The target is an AsnC family transcriptional regulator from Paracoccaceae.

Target sequence: MTICVFIQIRCKPGTTYKVAEDIALREIHSELYSTSGEYDLLMKLYIPSGEDVGKFINEHLLTIPDIERSVTTMTFKAF

Starting minibinder sequence: SRRAERLVREIHEYMGVPEREARSLVYRLVRRGNERLLRVLRKAAEQARRHGAAELSRRVVYRVAERAAAQ

Co-folded model of the target and the binder:
Amino acid sequence: MTICVFIQIRCKPGTTYKVAEDIALREIHSELYSTSGEYDLLMKLYIPSGEDVGKFINEHLLTIPDIERSVTTMTFKAF
Amino acid sequence: SRRAERLVREIHEYMGVPEREARSLVYRLVRRGNERLLRVLRKAAEQARRHGAAELSRRVVYRVAERAAAQ
């Protein structure tokens, strides 16, 4: 069983496309969008339940250069 | 194969990559059995088709091509 997680990502100025490319090459995301506002990318991904979400993010996402900040939203139920 | 030809067409049609370049890349990956990079390409094609993310998806294709040439 998996849980659906949304992550908002803020990138260093001018690096959004490069960060998005790195995400795609690591096969992290289910969906990835550029967004307006304080964050530059919105990512949807599925993580196996029982996995440490924070550890996954630290090891696989935050190791990508040029990510300044991320905010993770875990979900409980899809309607 | 039908799956490979579909991917070539999608890369060309939705991302504006010249058909010859798309074909060369896809079939090179097929011949080498590089399923990881093929999955990356298929995902890029899906994003371009469903969401009109042509520029990002095209950049991913060229990053894949670069990696395929290095190894």

All structures and binding effects here were computed rather than measured, so they may be mistaken.

## Variant 1: R63M

The first edit, R63M, fell in the binder's fourth helix. R63 formed salt bridges with the target's E21 and D22 and packed against E21 and L25, although it also lay near the positively charged K18.

The variant scored below the starting design, which remained the incumbent. No reliable bound arrangement emerged. Methionine can pack but has no charge, so the salt bridges probably outweighed any repulsion from the target's K18.

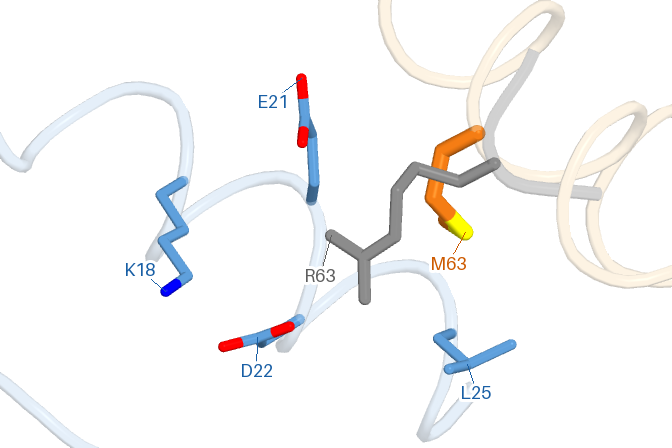
The binder's R63M edit is shown by target residues K18, E21, D22 and L25, with the old side chain gray, the new one orange and the target's residues blue. Only one of the repeated predictions is pictured each time, with dashes for its possible hydrogen bonds; a bond that most other predictions lack is treated as absent in the text.

## Variant 2: R39H

In the binder's third helix, R39 lay against E27, a target loop residue, and formed a salt bridge with it. The edit was R39H.

Predicted binding was much weaker, and the incumbent stayed. The binder could not be placed with confidence. Histidine is shorter than arginine and mostly neutral, which likely made it a poor partner for the glutamate.

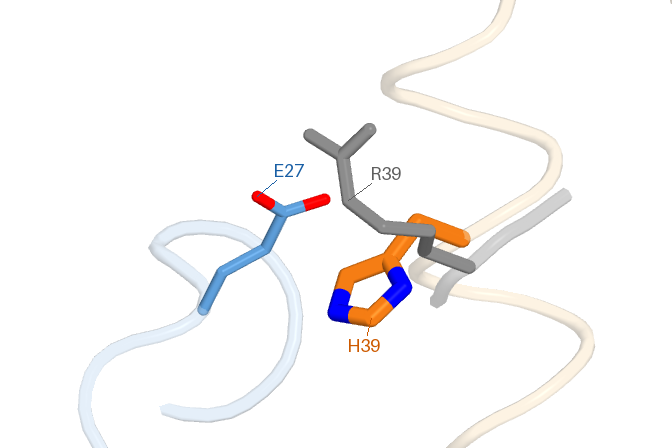
R39H on the binder is drawn with the target's E27.

## Variant 3: L56F and R67E

Two edits came together in the binder's fourth helix, L56F and R67E. L56 packed against Y17 and A20 on a target helix, while R67 only grazed the target's L25.

The calculation favored the pair, and this became the incumbent. F56 kept the leucine's partners and also reached the target's E21, while E67 stayed at the margin. Elsewhere, the binder's K43 gained a hydrogen bond to the backbone of target H29, and its V60 stopped packing on target E21. The larger ring may have covered the helix better, but the two edits could not be judged separately.

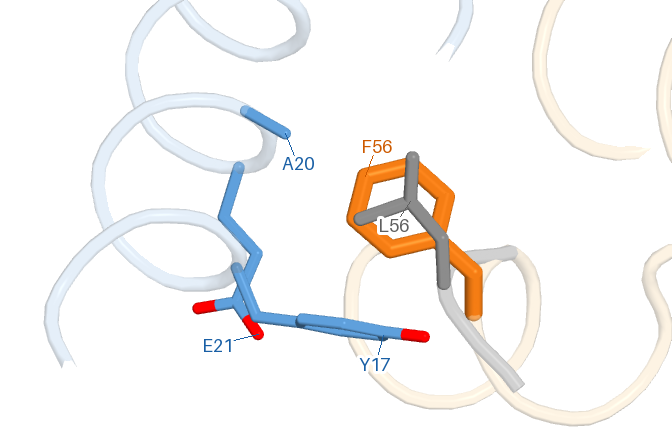
The binder's L56F edit appears beside target residues Y17, A20 and E21.

## Variant 4: K43G and R63L

Next came K43G with R63L. K43, in the binder's third helix, packed on the target's H29 and hydrogen bonded to the backbone of H29 and S30. The binder's R63 paired with target E21 and D22 and leaned on L25.

This variant was far inferior by the score and was dropped. Its position on the target was uncertain. Glycine has no side chain to donate hydrogen bonds and tends to loosen helices, while leucine cannot form salt bridges, so either edit could have been costly.

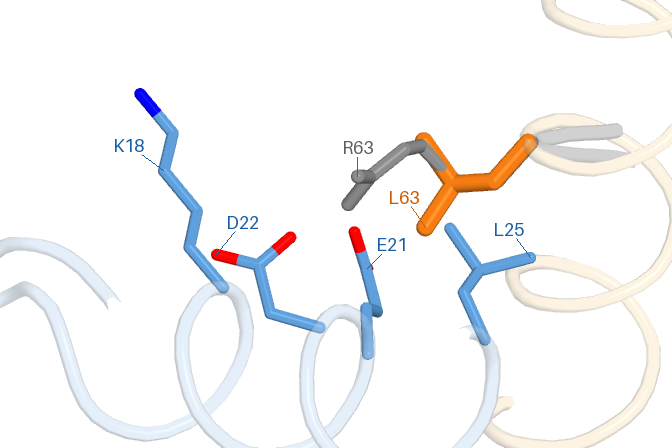
R63L is shown with the variant overlaid on the earlier design's pose, near target residues K18, E21, D22 and L25.

## Variant 5: Y62R

Y62R changed a tyrosine in the binder's fourth helix that made no consistent contact with the target.

Predicted affinity was higher, so the edit was carried forward. The arginine made no lasting contact either, leaving the gain unexplained by the interface. Added positive charge near an acidic site was one possible cause.

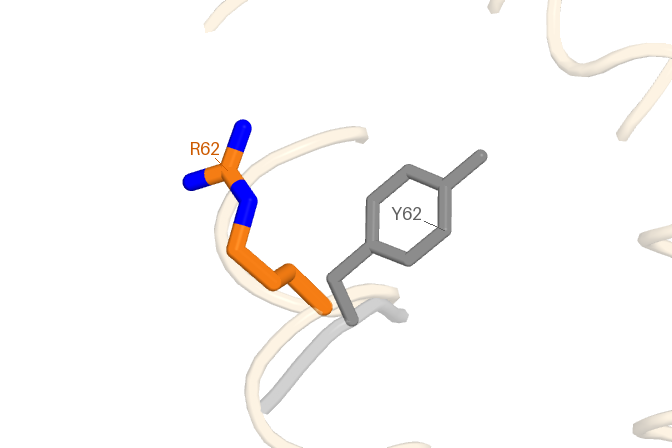
The binder's Y62R edit is shown, with no target residue near enough to draw.

## Variant 6: V64M

V64, also in the binder's fourth helix, just brushed the target's L25. The edit V64M gave it a longer, more flexible side chain.

The variant scored far below the incumbent and was set aside. No dependable model of the complex resulted. Methionine may have crowded the interface or the binder's own helices, though the contacts did not establish a cause.

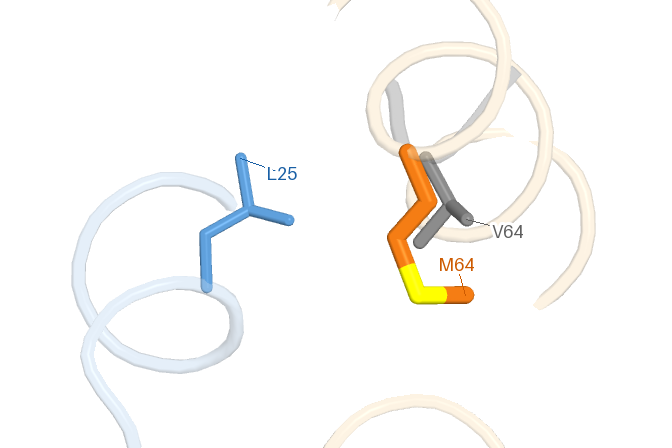
V64M on the binder is shown next to the target's L25.

## Variant 7: V60F

The edit V60F put an aromatic ring one turn earlier on the same binder helix, where valine lightly touched the target's A24 and L25.

The calculation disfavored it, and valine stayed. F60 did pack against the target's E21 and A24, but the binder's R59 lost its packing on target Y17. The ring seemed to make its contacts at a neighbor's expense.

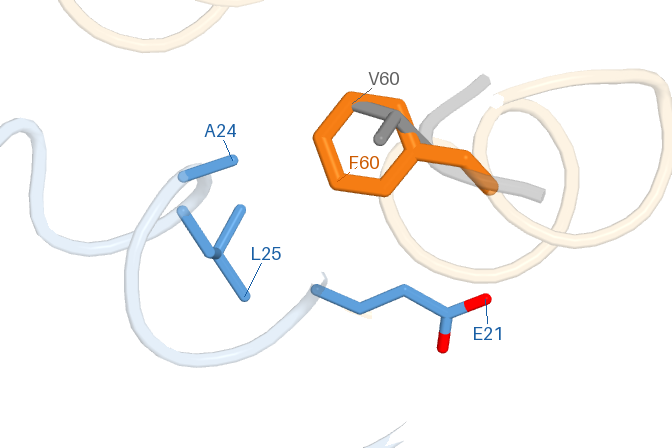
The binder's V60F edit is drawn with target residues E21, A24 and L25.

## Variant 8: F56L and E67D

F56L restored the binder's original leucine, and E67D shortened an acidic side chain. In the incumbent, F56 rested on the target's A20 and E21, and E67 made glancing contact with its L25.

Predicted binding was much weaker, so neither edit was kept. L56 packed on the target's Y17 and A20 but no longer on E21, and D67 remained peripheral. Losing the ring may have mattered, but so may aspartate's poor tendency to form helices.

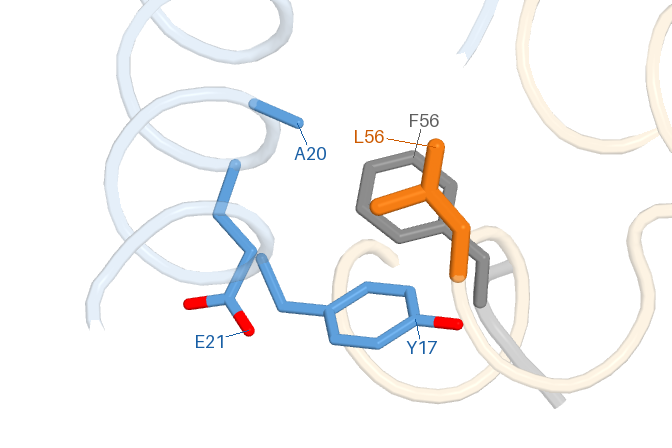
F56L on the binder appears with target residues Y17, A20 and E21.

## Variant 9: K43Q

K43Q replaced the binder lysine that packed on the target's H29 and hydrogen bonded to the backbone of H29 and S30, where a loop meets a strand.

The variant was far inferior by the score, leaving the incumbent in place. Q43 hardly reached either target residue. Glutamine can donate hydrogen bonds, but it is shorter and neutral, and lysine's charged tip apparently suited these backbone carbonyls better.

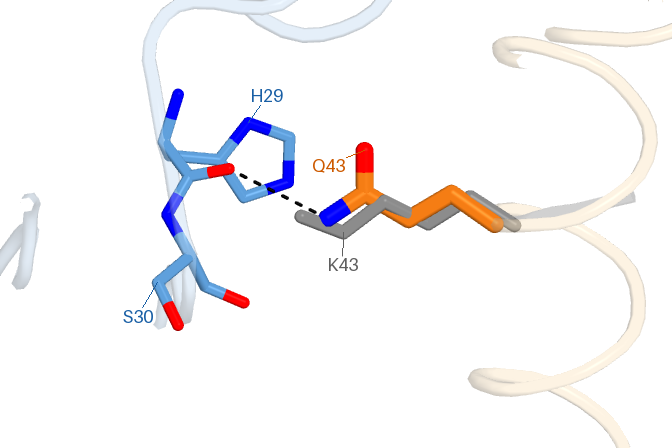
The binder's K43Q edit is shown beside the target's H29 and S30.

## Variant 10: R36I and R39Y

R36I and R39Y exchanged two arginines in the binder's third helix. R36 hydrogen bonded to the backbone of the target's L25, and R39 made the salt bridge to its E27.

Predicted affinity was much lower, and the pair was discarded. The binder had no well-defined placement. Isoleucine's side chain cannot hydrogen bond and tyrosine has no positive charge, so both anchors were probably lost, though their shares were unknown.

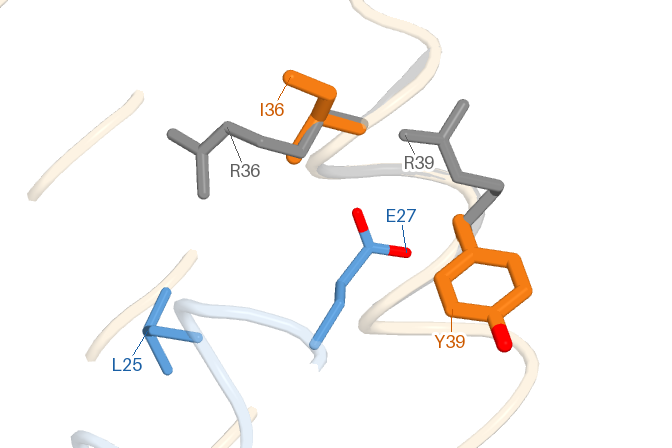
R36I and R39Y are shown near target residues L25 and E27, with the variant superimposed on the earlier design's pose.

## Variant 11: R39N

R39N placed a small polar side chain where the binder's arginine packed and paired with the target's E27.

It scored well below the incumbent, which was retained. N39 scarcely touched the glutamate, and the binder's R63 also stopped packing on target E21. Together with histidine and tyrosine, this suggested that the position needed both reach and positive charge.

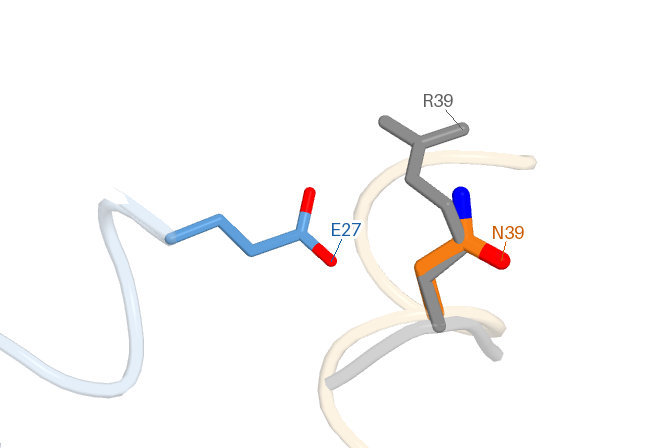
R39N on the binder is drawn with the target's E27.

## Variant 12: Q47E

Q47, one turn beyond K43 in the binder's third helix, made only faint contact with the target's S30. Q47E added a negative charge with little change in shape.

This variant was superior by the score and took over as the incumbent. E47 hydrogen bonded to the target's H29, while the binder's K43 gave up its bond to that residue's backbone. A carboxylate is a good acceptor for histidine, which plausibly made the exchange worthwhile.

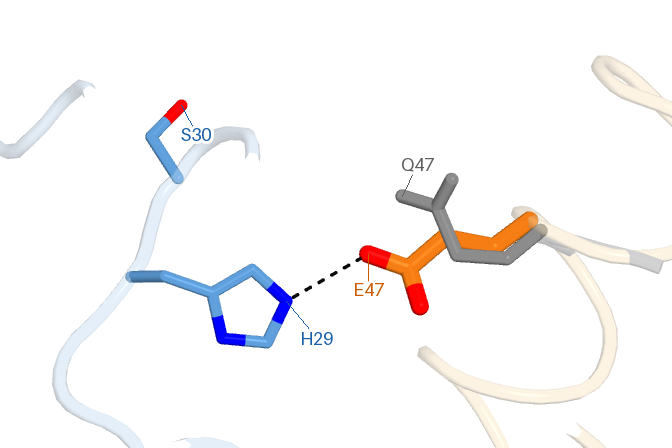
The binder's Q47E edit appears with the target's H29 and S30.

## Variant 13: R36A

R36A trimmed the binder arginine that hydrogen bonded to the backbone of the target's L25, at the end of a helix.

The calculation strongly disfavored the edit, and it was not kept. A36 only skimmed the target's E27. The binder's R63 no longer lay close to target K18, but any relief of repulsion did not compensate. As a lone edit, this pointed to the arginine's backbone hydrogen bond as an important anchor.

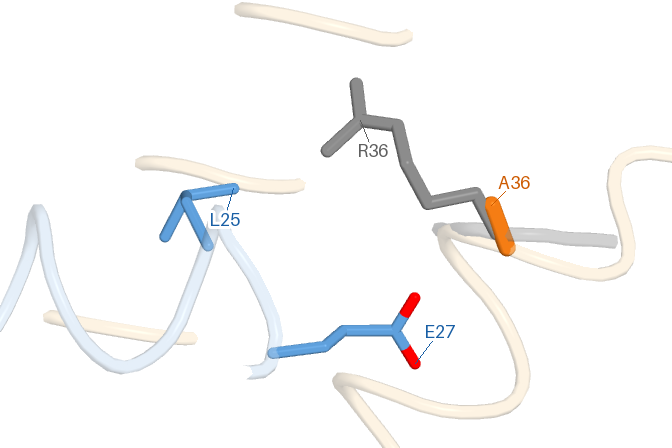
R36A on the binder is shown beside target residues L25 and E27.

## Variant 14: A53S and S57G

A53S fell in the loop before the binder's fourth helix, and S57G within that helix. Neither original residue touched the target consistently.

Predicted binding was stronger, and both edits entered the incumbent. The new residues also stayed clear of the target, so contacts did not account for the result. One or both may have adjusted how the helix sat.

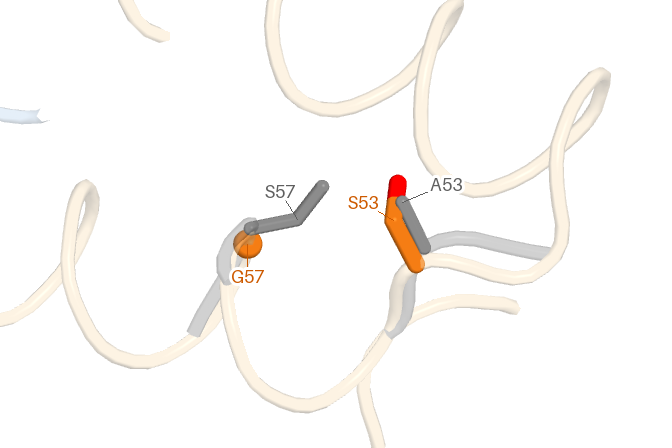
The binder's A53S and S57G edits are shown, with no target residue within drawing range.

## Variant 15: V40S

V40, in the binder's third helix, packed against the target's L25 and E27. V40S made it smaller and polar.

Predicted affinity fell a long way, and the incumbent stood. The complex could not be modelled with confidence. Serine likely failed to supply the nonpolar surface that valine had offered the target's leucine.

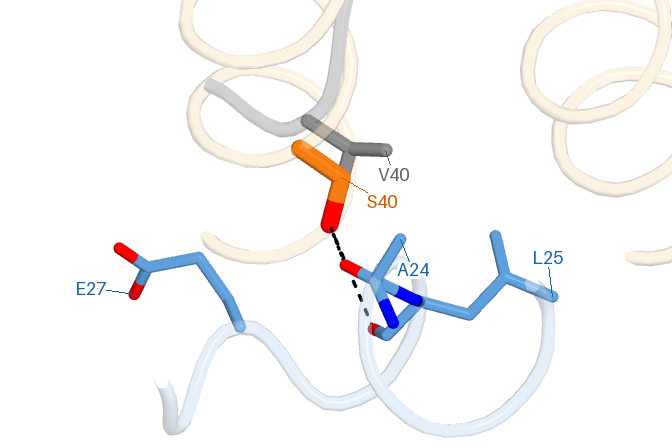
V40S on the binder is drawn with target residues A24, L25 and E27.

## Variant 16: L37M and K43R

L37M and K43R both lay in the binder's third helix. L37 grazed the target's L25, while K43 packed on its H29 and S30 and hydrogen bonded to the S30 backbone.

The pair scored far below the incumbent and was left behind. Yet R43 bonded to the backbone of both target residues, and also packed on H29 and bonded to its side chain. M37 remained marginal, and the binder's E67 now packed on target L25. However, the binder's E47 lost its hydrogen bond to target H29. Arginine may have displaced a more useful partner, although methionine could also have been responsible.

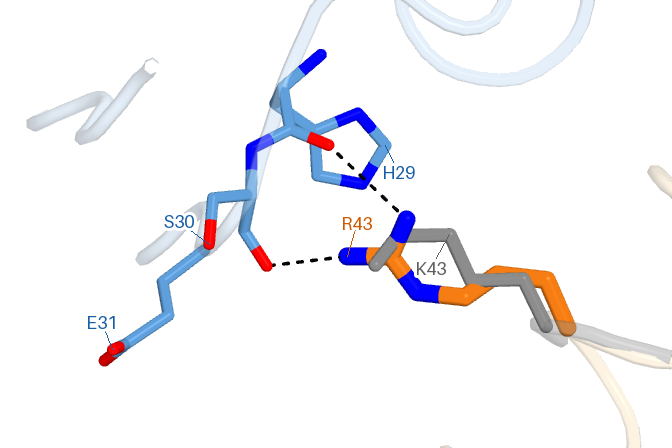
The binder's K43R edit is shown with target residues H29, S30 and E31.

## Variant 17: F56Q and E67D

F56Q was paired with E67D. The binder's F56 lay on the target's A20 and E21, and its E67 was at the fringe of target L25.

The calculation disfavored this variant by a wide margin, and the incumbent held. No trustworthy bound pose was found. Polar glutamine was probably a poor substitute for the ring, but both variants that removed F56 also carried E67D, so the cause stayed open.

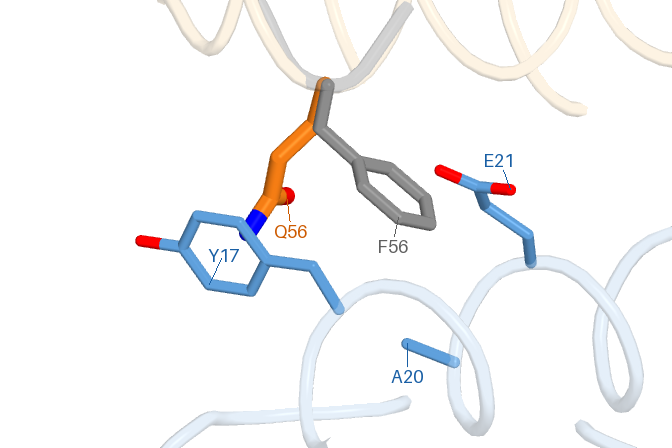
F56Q is shown near target residues Y17, A20 and E21, with the variant placed onto the earlier design's pose.

## What the predictions favor

The best design overall was variant 14, carrying Q47E, A53S, L56F, S57G, Y62R and R67E. It scored far above the start, with a confidently predicted interface.

Final sequence: SRRAERLVREIHEYMGVPEREARSLVYRLVRRGNERLLRVLRKAAEEARRHGSAEFGRRVVRRVAEEAAAQ

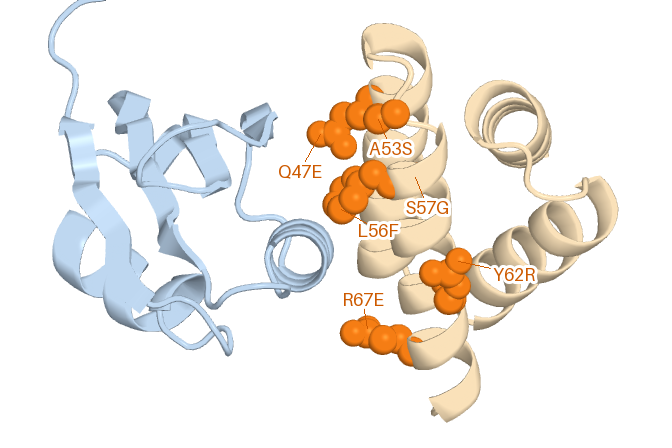
The whole final complex is shown with the target pale blue, the binder pale orange and the side chains that differ from the start as orange spheres.

Along the binder's third helix, the predictions favored long, positive side chains: R36 for the target's L25 backbone, R39 for its E27 and K43 for its S30 backbone. They also favored nonpolar V40 against target L25 and an acidic E47 facing target H29.

On the binder's fourth helix, they favored R63 paired with the target's E21 and D22 and, less certainly, aromatic F56 over its A20 and E21. The binder's R59, never edited, also paired with target E21 and packed on Y17.

The changes to avoid, by these calculations, were neutral replacements at binder positions 36, 39, 43 and 63, a small polar residue at 40, and bulkier ones at 60 and 64. Added contacts did not ensure stronger predicted binding when a neighbor lost its own.